Engineer: What surface does the binder cover on this target, a MarR family winged helix-turn-helix transcriptional regulator from Hoylesella nanceiensis?

The target sequence is MTYEQLKLERQLCFRLYTASRLTTQTYEPFLKQLGITYTQYLVLLVLWEKDDQPINDIGKTLLLGINTISPLIKRMEAQGLVARHNSDKDKRQQLVYLTPKGKEMKEKAAKIPGYM

The starting binder, a 68-residue minibinder, is GKLTEEERKERYDKAIDKMIENNDKAEKYKDLTIEAHKKGDPKVDKYFRKAMFYLIEVLQIAEELLSQ

Co-folded model of the target and the binder:
Amino acid sequence: MTYEQLKLERQLCFRLYTASRLTTQTYEPFLKQLGITYTQYLVLLVLWEKDDQPINDIGKTLLLGINTISPLIKRMEAQGLVARHNSDKDKRQQLVYLTPKGKEMKEKAAKIPGYM
Amino acid sequence: GKLTEEERKERYDKAIDKMIENNDKAEKYKDLTIEAHKKGDPKVDKYFRKAMFYLIEVLQIAEELLSQ
């Protein structure tokens, strides 16, 4: 039995999902040239505005839970883009900051086409 | 007044049709952007902005539909 109201392409949520996917895909060739993924790019955008912040704050900004943001940061650390250190105020809290490679990436990313 | 169920469905269907059209145009310009980037074609900036324009239109249509 086919219900028209259940057709995937007629779902409002799927139209928004598709728009988000097409946005990401349009950025991908530029980001691939820089050796980063779209979600890594979002993390860099967060840190370029405010460096040296807790992992959980980065996740909150990007609407990502700890189970997603933690492995993402670990991969970026392995790529030499970011590093971690313990907070002076709370030794259990890790702060993420940009390496020189992560800072230099900002100038390369500024060349990505923009809506402006 | 309040819209009838039939009027809500008609508005929904028209909005979805417009969103599909804009999604399709955005995909076309996404593909042109990718190809222009590979070739070093200076039109890449124009194609990128067109892809973004149609994607922004999808959000504007959704906002109008949901504000009723």

Analyst: Its two helices cover a mostly helical stretch of the target from Glu9 to Gln33, plus the loop from Ile112 to Tyr115. The structures are computed, and every outcome comes from comparing predicted interfaces, not from measurement.

Engineer: What does D13E+I56F do?

Analyst: It leaves predicted affinity about the same. In the first helix, Glu13 keeps the salt bridge and backbone hydrogen bond that Asp13 makes with the target's Arg10, so either acid seems to serve. Position 56, in the second helix, has no consistent target contact with either side chain.

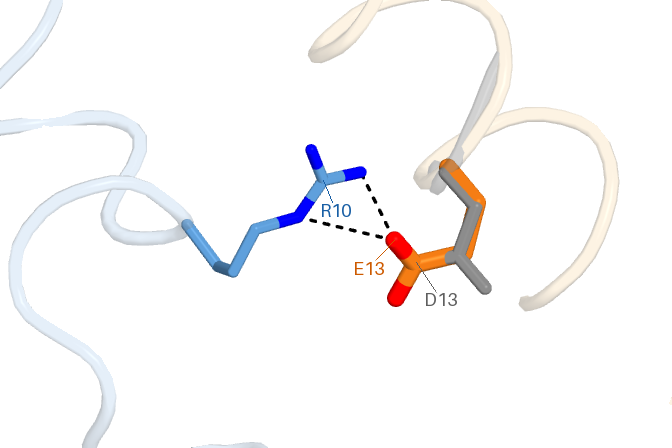
D13E is shown beside the target's Arg10, with the old side chain gray, the new one orange and target residues blue. Throughout, dashed lines are the polar contacts of just the one model drawn; the text goes by what most predictions agree on, which may be fewer bonds.

Engineer: And H37F+I56T?

Analyst: That design is a better predicted binder and becomes the best design so far. His37 rests on the target's Pro29 and Phe30 and hydrogen-bonds to Gln33, whereas Phe37 lies against all of them without the bond. Thr56 stays off the target, and the binder's Phe48 loses contact with Gly114. A nonpolar ring plausibly suits the proline and phenylalanine, but neither mutation can take the credit alone.

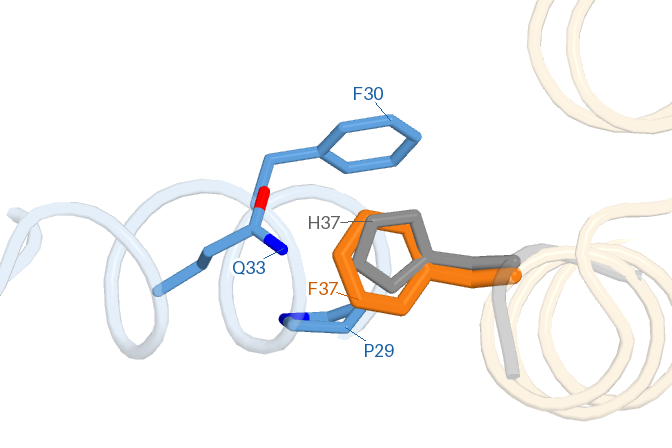
H37F is shown with the target's Pro29, Phe30 and Gln33.

Engineer: How does N23E+K30D compare with that?

Analyst: It is expected to reduce affinity. Asn23 hydrogen-bonds to the target's Arg15 and touches Thr18; Glu23 forms a salt bridge with Arg15 and also reaches Leu22. Asp30 trades the lysine's hydrogen bond to the target's Gln25 for bonds to Thr26, which the binder's Thr33 stops touching. The new polar contacts may not repay the cost of drawing acids out of water.

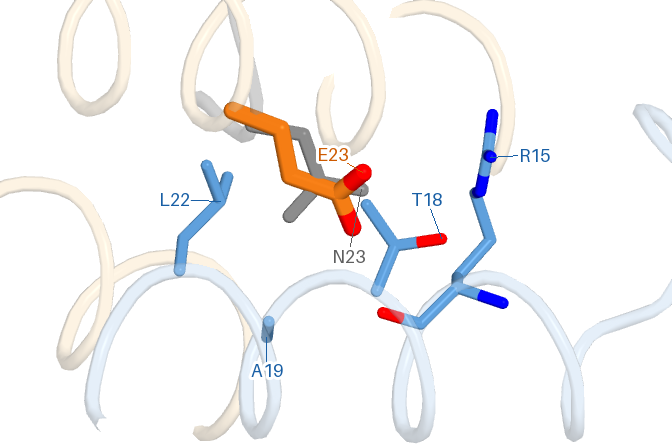
N23E is shown with the target's Arg15, Thr18, Ala19 and Leu22.

Engineer: What about N23Y+V58F?

Analyst: By the model, that design is less likely to bind. Tyr23 gives up the Arg15 hydrogen bond and lies on the target's Thr18, Ala19 and Leu22. Phe58 extends the valine's Ala19 contact to Arg15 and Leu16, while the binder's Met52 shifts from the target's Thr23 to Tyr115. Two rings converging on Ala19 may be too much bulk.

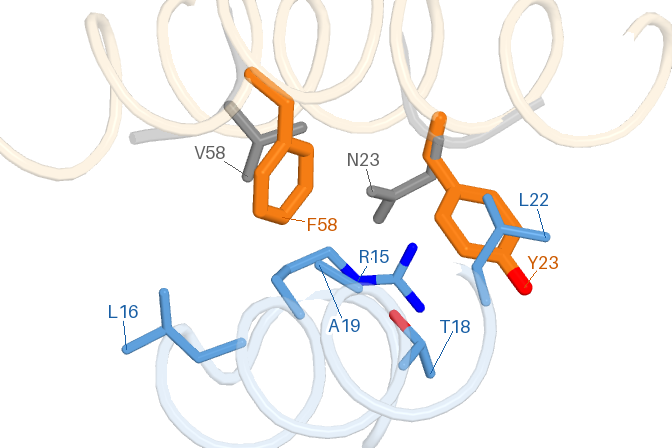
N23Y and V58F are shown with the target's Arg15, Leu16, Thr18, Ala19 and Leu22.

Engineer: How does D13F+T33V fare?

Analyst: It is a poorer predicted binder. Phe13 still touches the target's Arg10, but the salt bridge and hydrogen bond are gone, as is the binder's Ile16 contact there. Val33 keeps the target's Thr26 but loses Phe30. The missing charge pair is a likely cost, though either mutation could contribute.

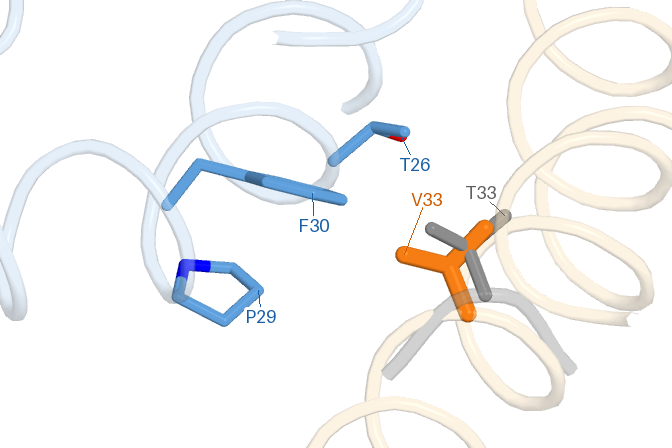
T33V is shown with the target's Thr26, Pro29 and Phe30.

Engineer: What happens with N23S?

Analyst: This mutation is expected to enhance affinity, and it joins H37F+I56T in the best design so far. Ser23 drops the asparagine's hydrogen bond and only grazes the target's Arg15, Thr18 and Leu22, while the binder's Val58 eases off Ala19. Lost contacts don't explain a gain. A small residue may let the helices settle better, which would fit the results with glutamate and tyrosine, though both came with other mutations.

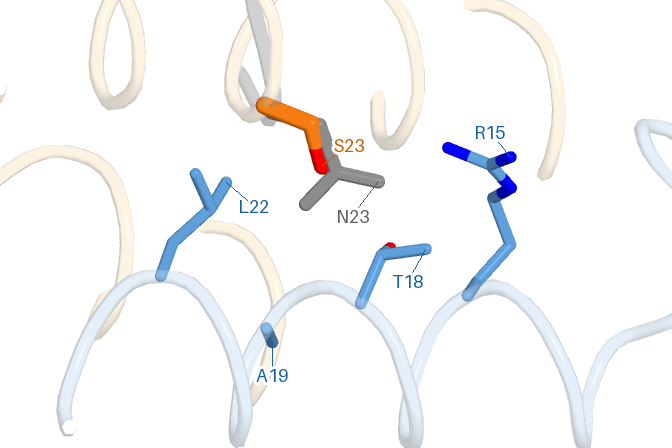
N23S is shown with the target's Arg15, Thr18, Ala19 and Leu22.

Engineer: What about K25E?

Analyst: Predicted binding is essentially unchanged. Neither lysine nor glutamate at this first-helix position holds a contact with the target, which probably explains why reversing the charge is tolerated.

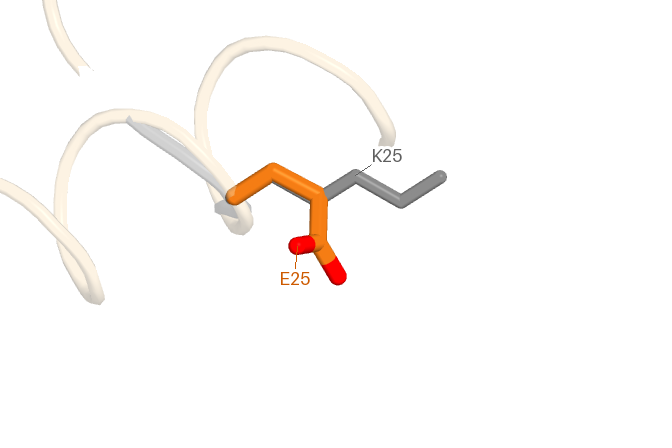
K25E is shown with no target residue near enough to draw.

Engineer: And F48L+V58I?

Analyst: That design is a far poorer predicted binder. Phe48, in the second helix, spans the target's Thr26, Tyr27, Phe30, Ile112 and Pro113, but Leu48 keeps only Tyr27 and Pro113. Ile58 sits more firmly on Ala19 than valine does, and the binder's Lys30 picks up Leu22. I suspect leucine underfills a hydrophobic site linking helix and loop, although the mutations aren't separated.

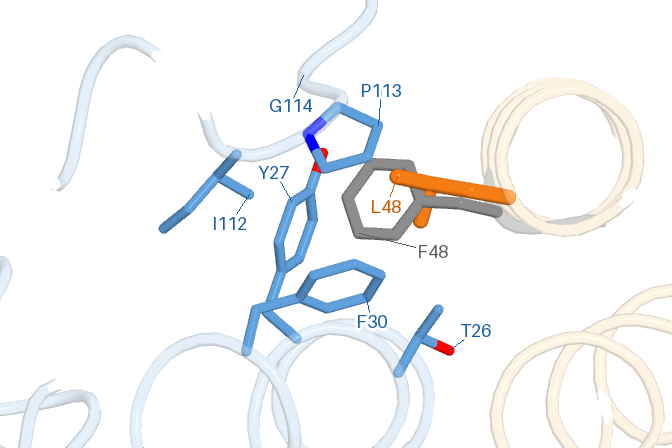
F48L is shown with the target's Thr26, Tyr27, Phe30, Ile112, Pro113 and Gly114.

Engineer: What does V44S do?

Analyst: The design is about as likely to bind, by the model. Valine and serine both just brush the target's Phe30, so this position seems to contribute little.

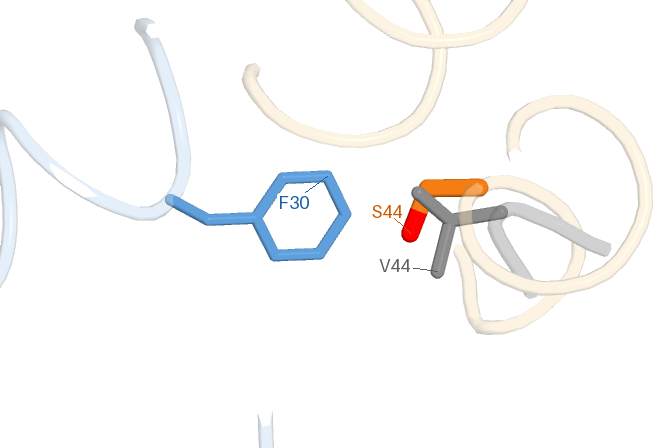
V44S is shown beside the target's Phe30.

Engineer: How about A51K+F53Y?

Analyst: It is expected to reduce affinity sharply. The binder has no reliable placement, so I can't describe new contacts. Beforehand, Ala51 lightly touches the target's Thr26 and Phe53 has no lasting contact. A long, charged lysine may not fit where alanine does, but the tyrosine can't be excluded.

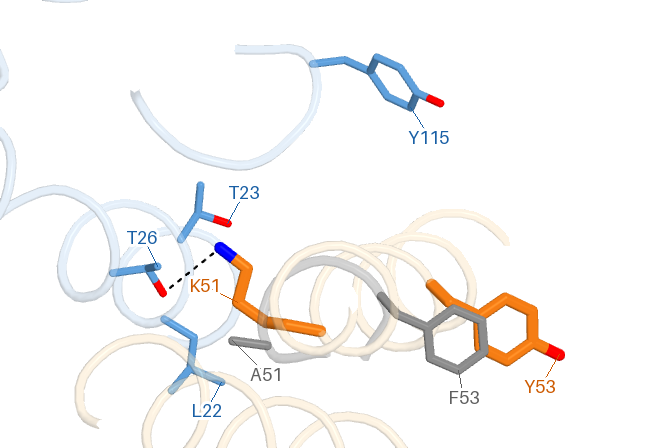
A51K and F53Y are shown with the target's Leu22, Thr23, Thr26 and Tyr115.

Engineer: What is the effect of I16Y?

Analyst: It gives a poorer predicted binder. Ile16 rests on the target's Arg10. Tyr16 hydrogen-bonds to the target backbone from Glu9 to Leu12 and touches Arg10, Leu12 and Arg15. However, the binder's Tyr12 loses its hydrogen bonds to the backbone of Arg10 and Leu12, and its packing on Leu12. The new tyrosine appears to displace a more useful one.

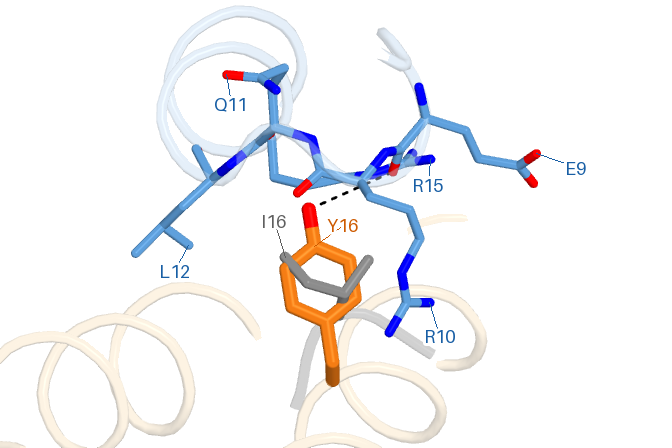
I16Y is shown with the target's Glu9, Arg10, Gln11, Leu12 and Arg15.

Engineer: And I20Y+F48L?

Analyst: That design is much less likely to bind, by the model, and its position on the target is uncertain. It replaces both Ile20, which lies along the target's Arg15, and the wide-reaching Phe48. Both designs containing F48L do very badly, which points toward the phenylalanine without isolating it.

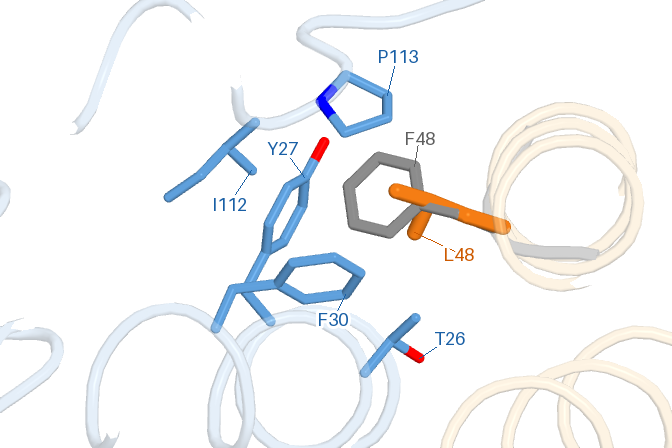
F48L is shown with the target's Thr26, Tyr27, Phe30, Ile112 and Pro113.

Engineer: What about L55F?

Analyst: Expected affinity falls steeply. Leu55, in the second helix, nestles against the target's Ala19, Leu22 and Thr23. Phe55 loses Ala19, which the binder's Val58 now contacts. Both side chains are hydrophobic, so shape is the likely problem: a flat ring may not fit where branched leucine does.

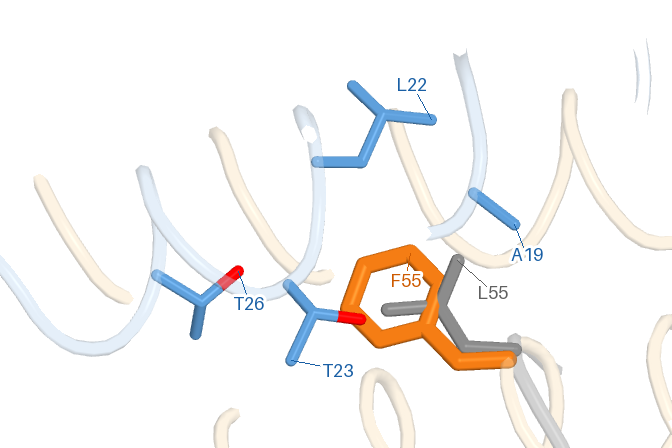
L55F is shown with the target's Ala19, Leu22, Thr23 and Thr26.

Engineer: How does D13Q+I16Y do?

Analyst: It is a poorer predicted binder. Gln13 loses the aspartate's hold on the target's Arg10, and Tyr16 leaves that residue to hydrogen-bond with Arg15 and the Gln11 backbone. The binder's Tyr12 again loses its backbone bonds and Leu12 contact, touching the target's Leu8 instead. Since I16Y is unfavorable alone, the cost of D13Q is unclear.

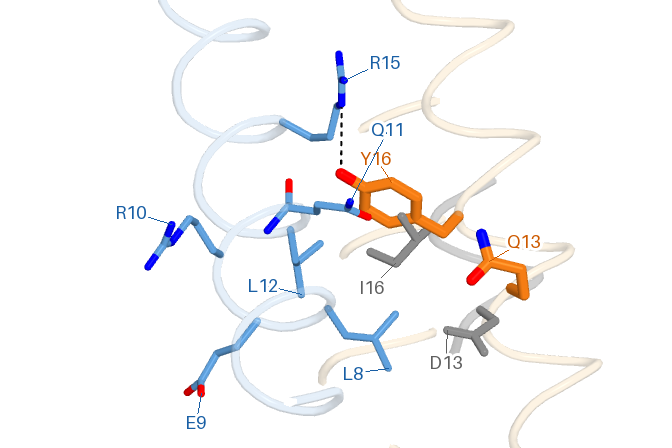
D13Q and I16Y are shown with the target's Leu8, Glu9, Arg10, Gln11, Leu12 and Arg15.

Engineer: What happens with F37H+K38D?

Analyst: Predicted affinity holds about level. His37 regains its hydrogen bond to the target's Gln33 and, like phenylalanine, covers Pro29 and Phe30. Position 38 stays clear of the target either way. Either ring seems acceptable, which cautions against crediting the earlier gain to Phe37 alone.

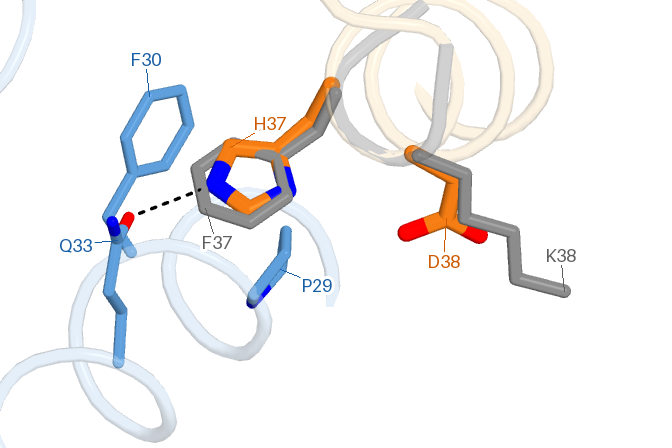
F37H and K38D are shown with the target's Pro29, Phe30 and Gln33.

Engineer: And L66Q?

Analyst: It is neither a better nor a poorer predicted binder. Leu66, near the binder's C-terminus, touches the target's Leu12, and Gln66 does not. The contact seems dispensable, perhaps because the binder's Tyr12, Met19 and Leu65 also cover that leucine.

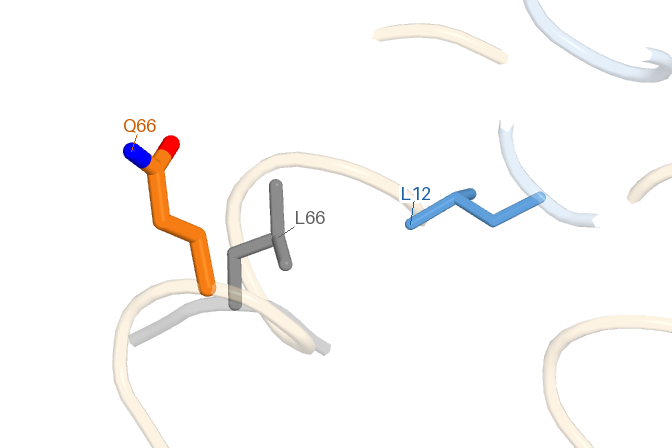
L66Q is shown beside the target's Leu12.

Engineer: What does A26R do?

Analyst: It makes the design far less likely to bind, by the model, with no dependable binding arrangement. The binder's Ala26 just skims the target's Leu22. A large, charged arginine probably has no room beside that hydrophobic residue.

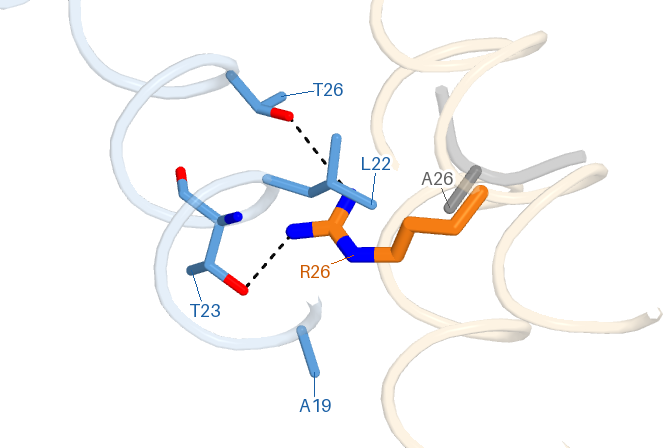
A26R is shown with the target's Ala19, Leu22, Thr23 and Thr26.

Engineer: Which design is best overall?

Analyst: The one carrying N23S+H37F+I56T. It is a far better predicted binder than the start, with a confidently modelled interface.

Its sequence is GKLTEEERKERYDKAIDKMIENSDKAEKYKDLTIEAFKKGDPKVDKYFRKAMFYLTEVLQIAEELLSQ

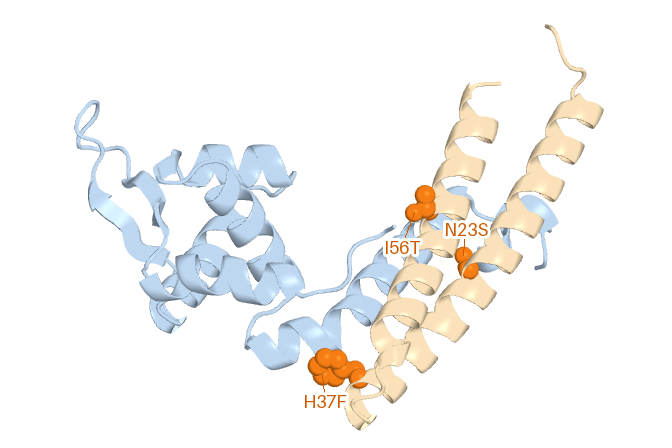
The whole final complex is shown with the target pale blue, the binder pale orange and side chains that differ from the start as orange spheres.

Engineer: So what does this target want from a binder?

Analyst: The predictions favor a closely fitted hydrophobic center, with the binder's Phe48 bridging the target's Tyr27, Phe30 and loop, and Leu55 against Ala19, Leu22 and Thr23. At one end, they favor the binder's Tyr12 bonded to the target backbone, Ile16 beside it, and acids at 13 and 17 facing the target's Arg10. At the other, either phenylalanine or histidine at 37 covers Pro29 and Phe30.

Small side chains are favored at binder positions 23 and 26, and probably 51, while 25, 44 and 66 tolerate the polar replacements tried. The predictions argue against tyrosine at 16, phenylalanine at 55, arginine at 26 and, less directly, shrinking Phe48 or removing the charge at 13. Added contacts are no gain in themselves when they crowd the interface or displace existing ones.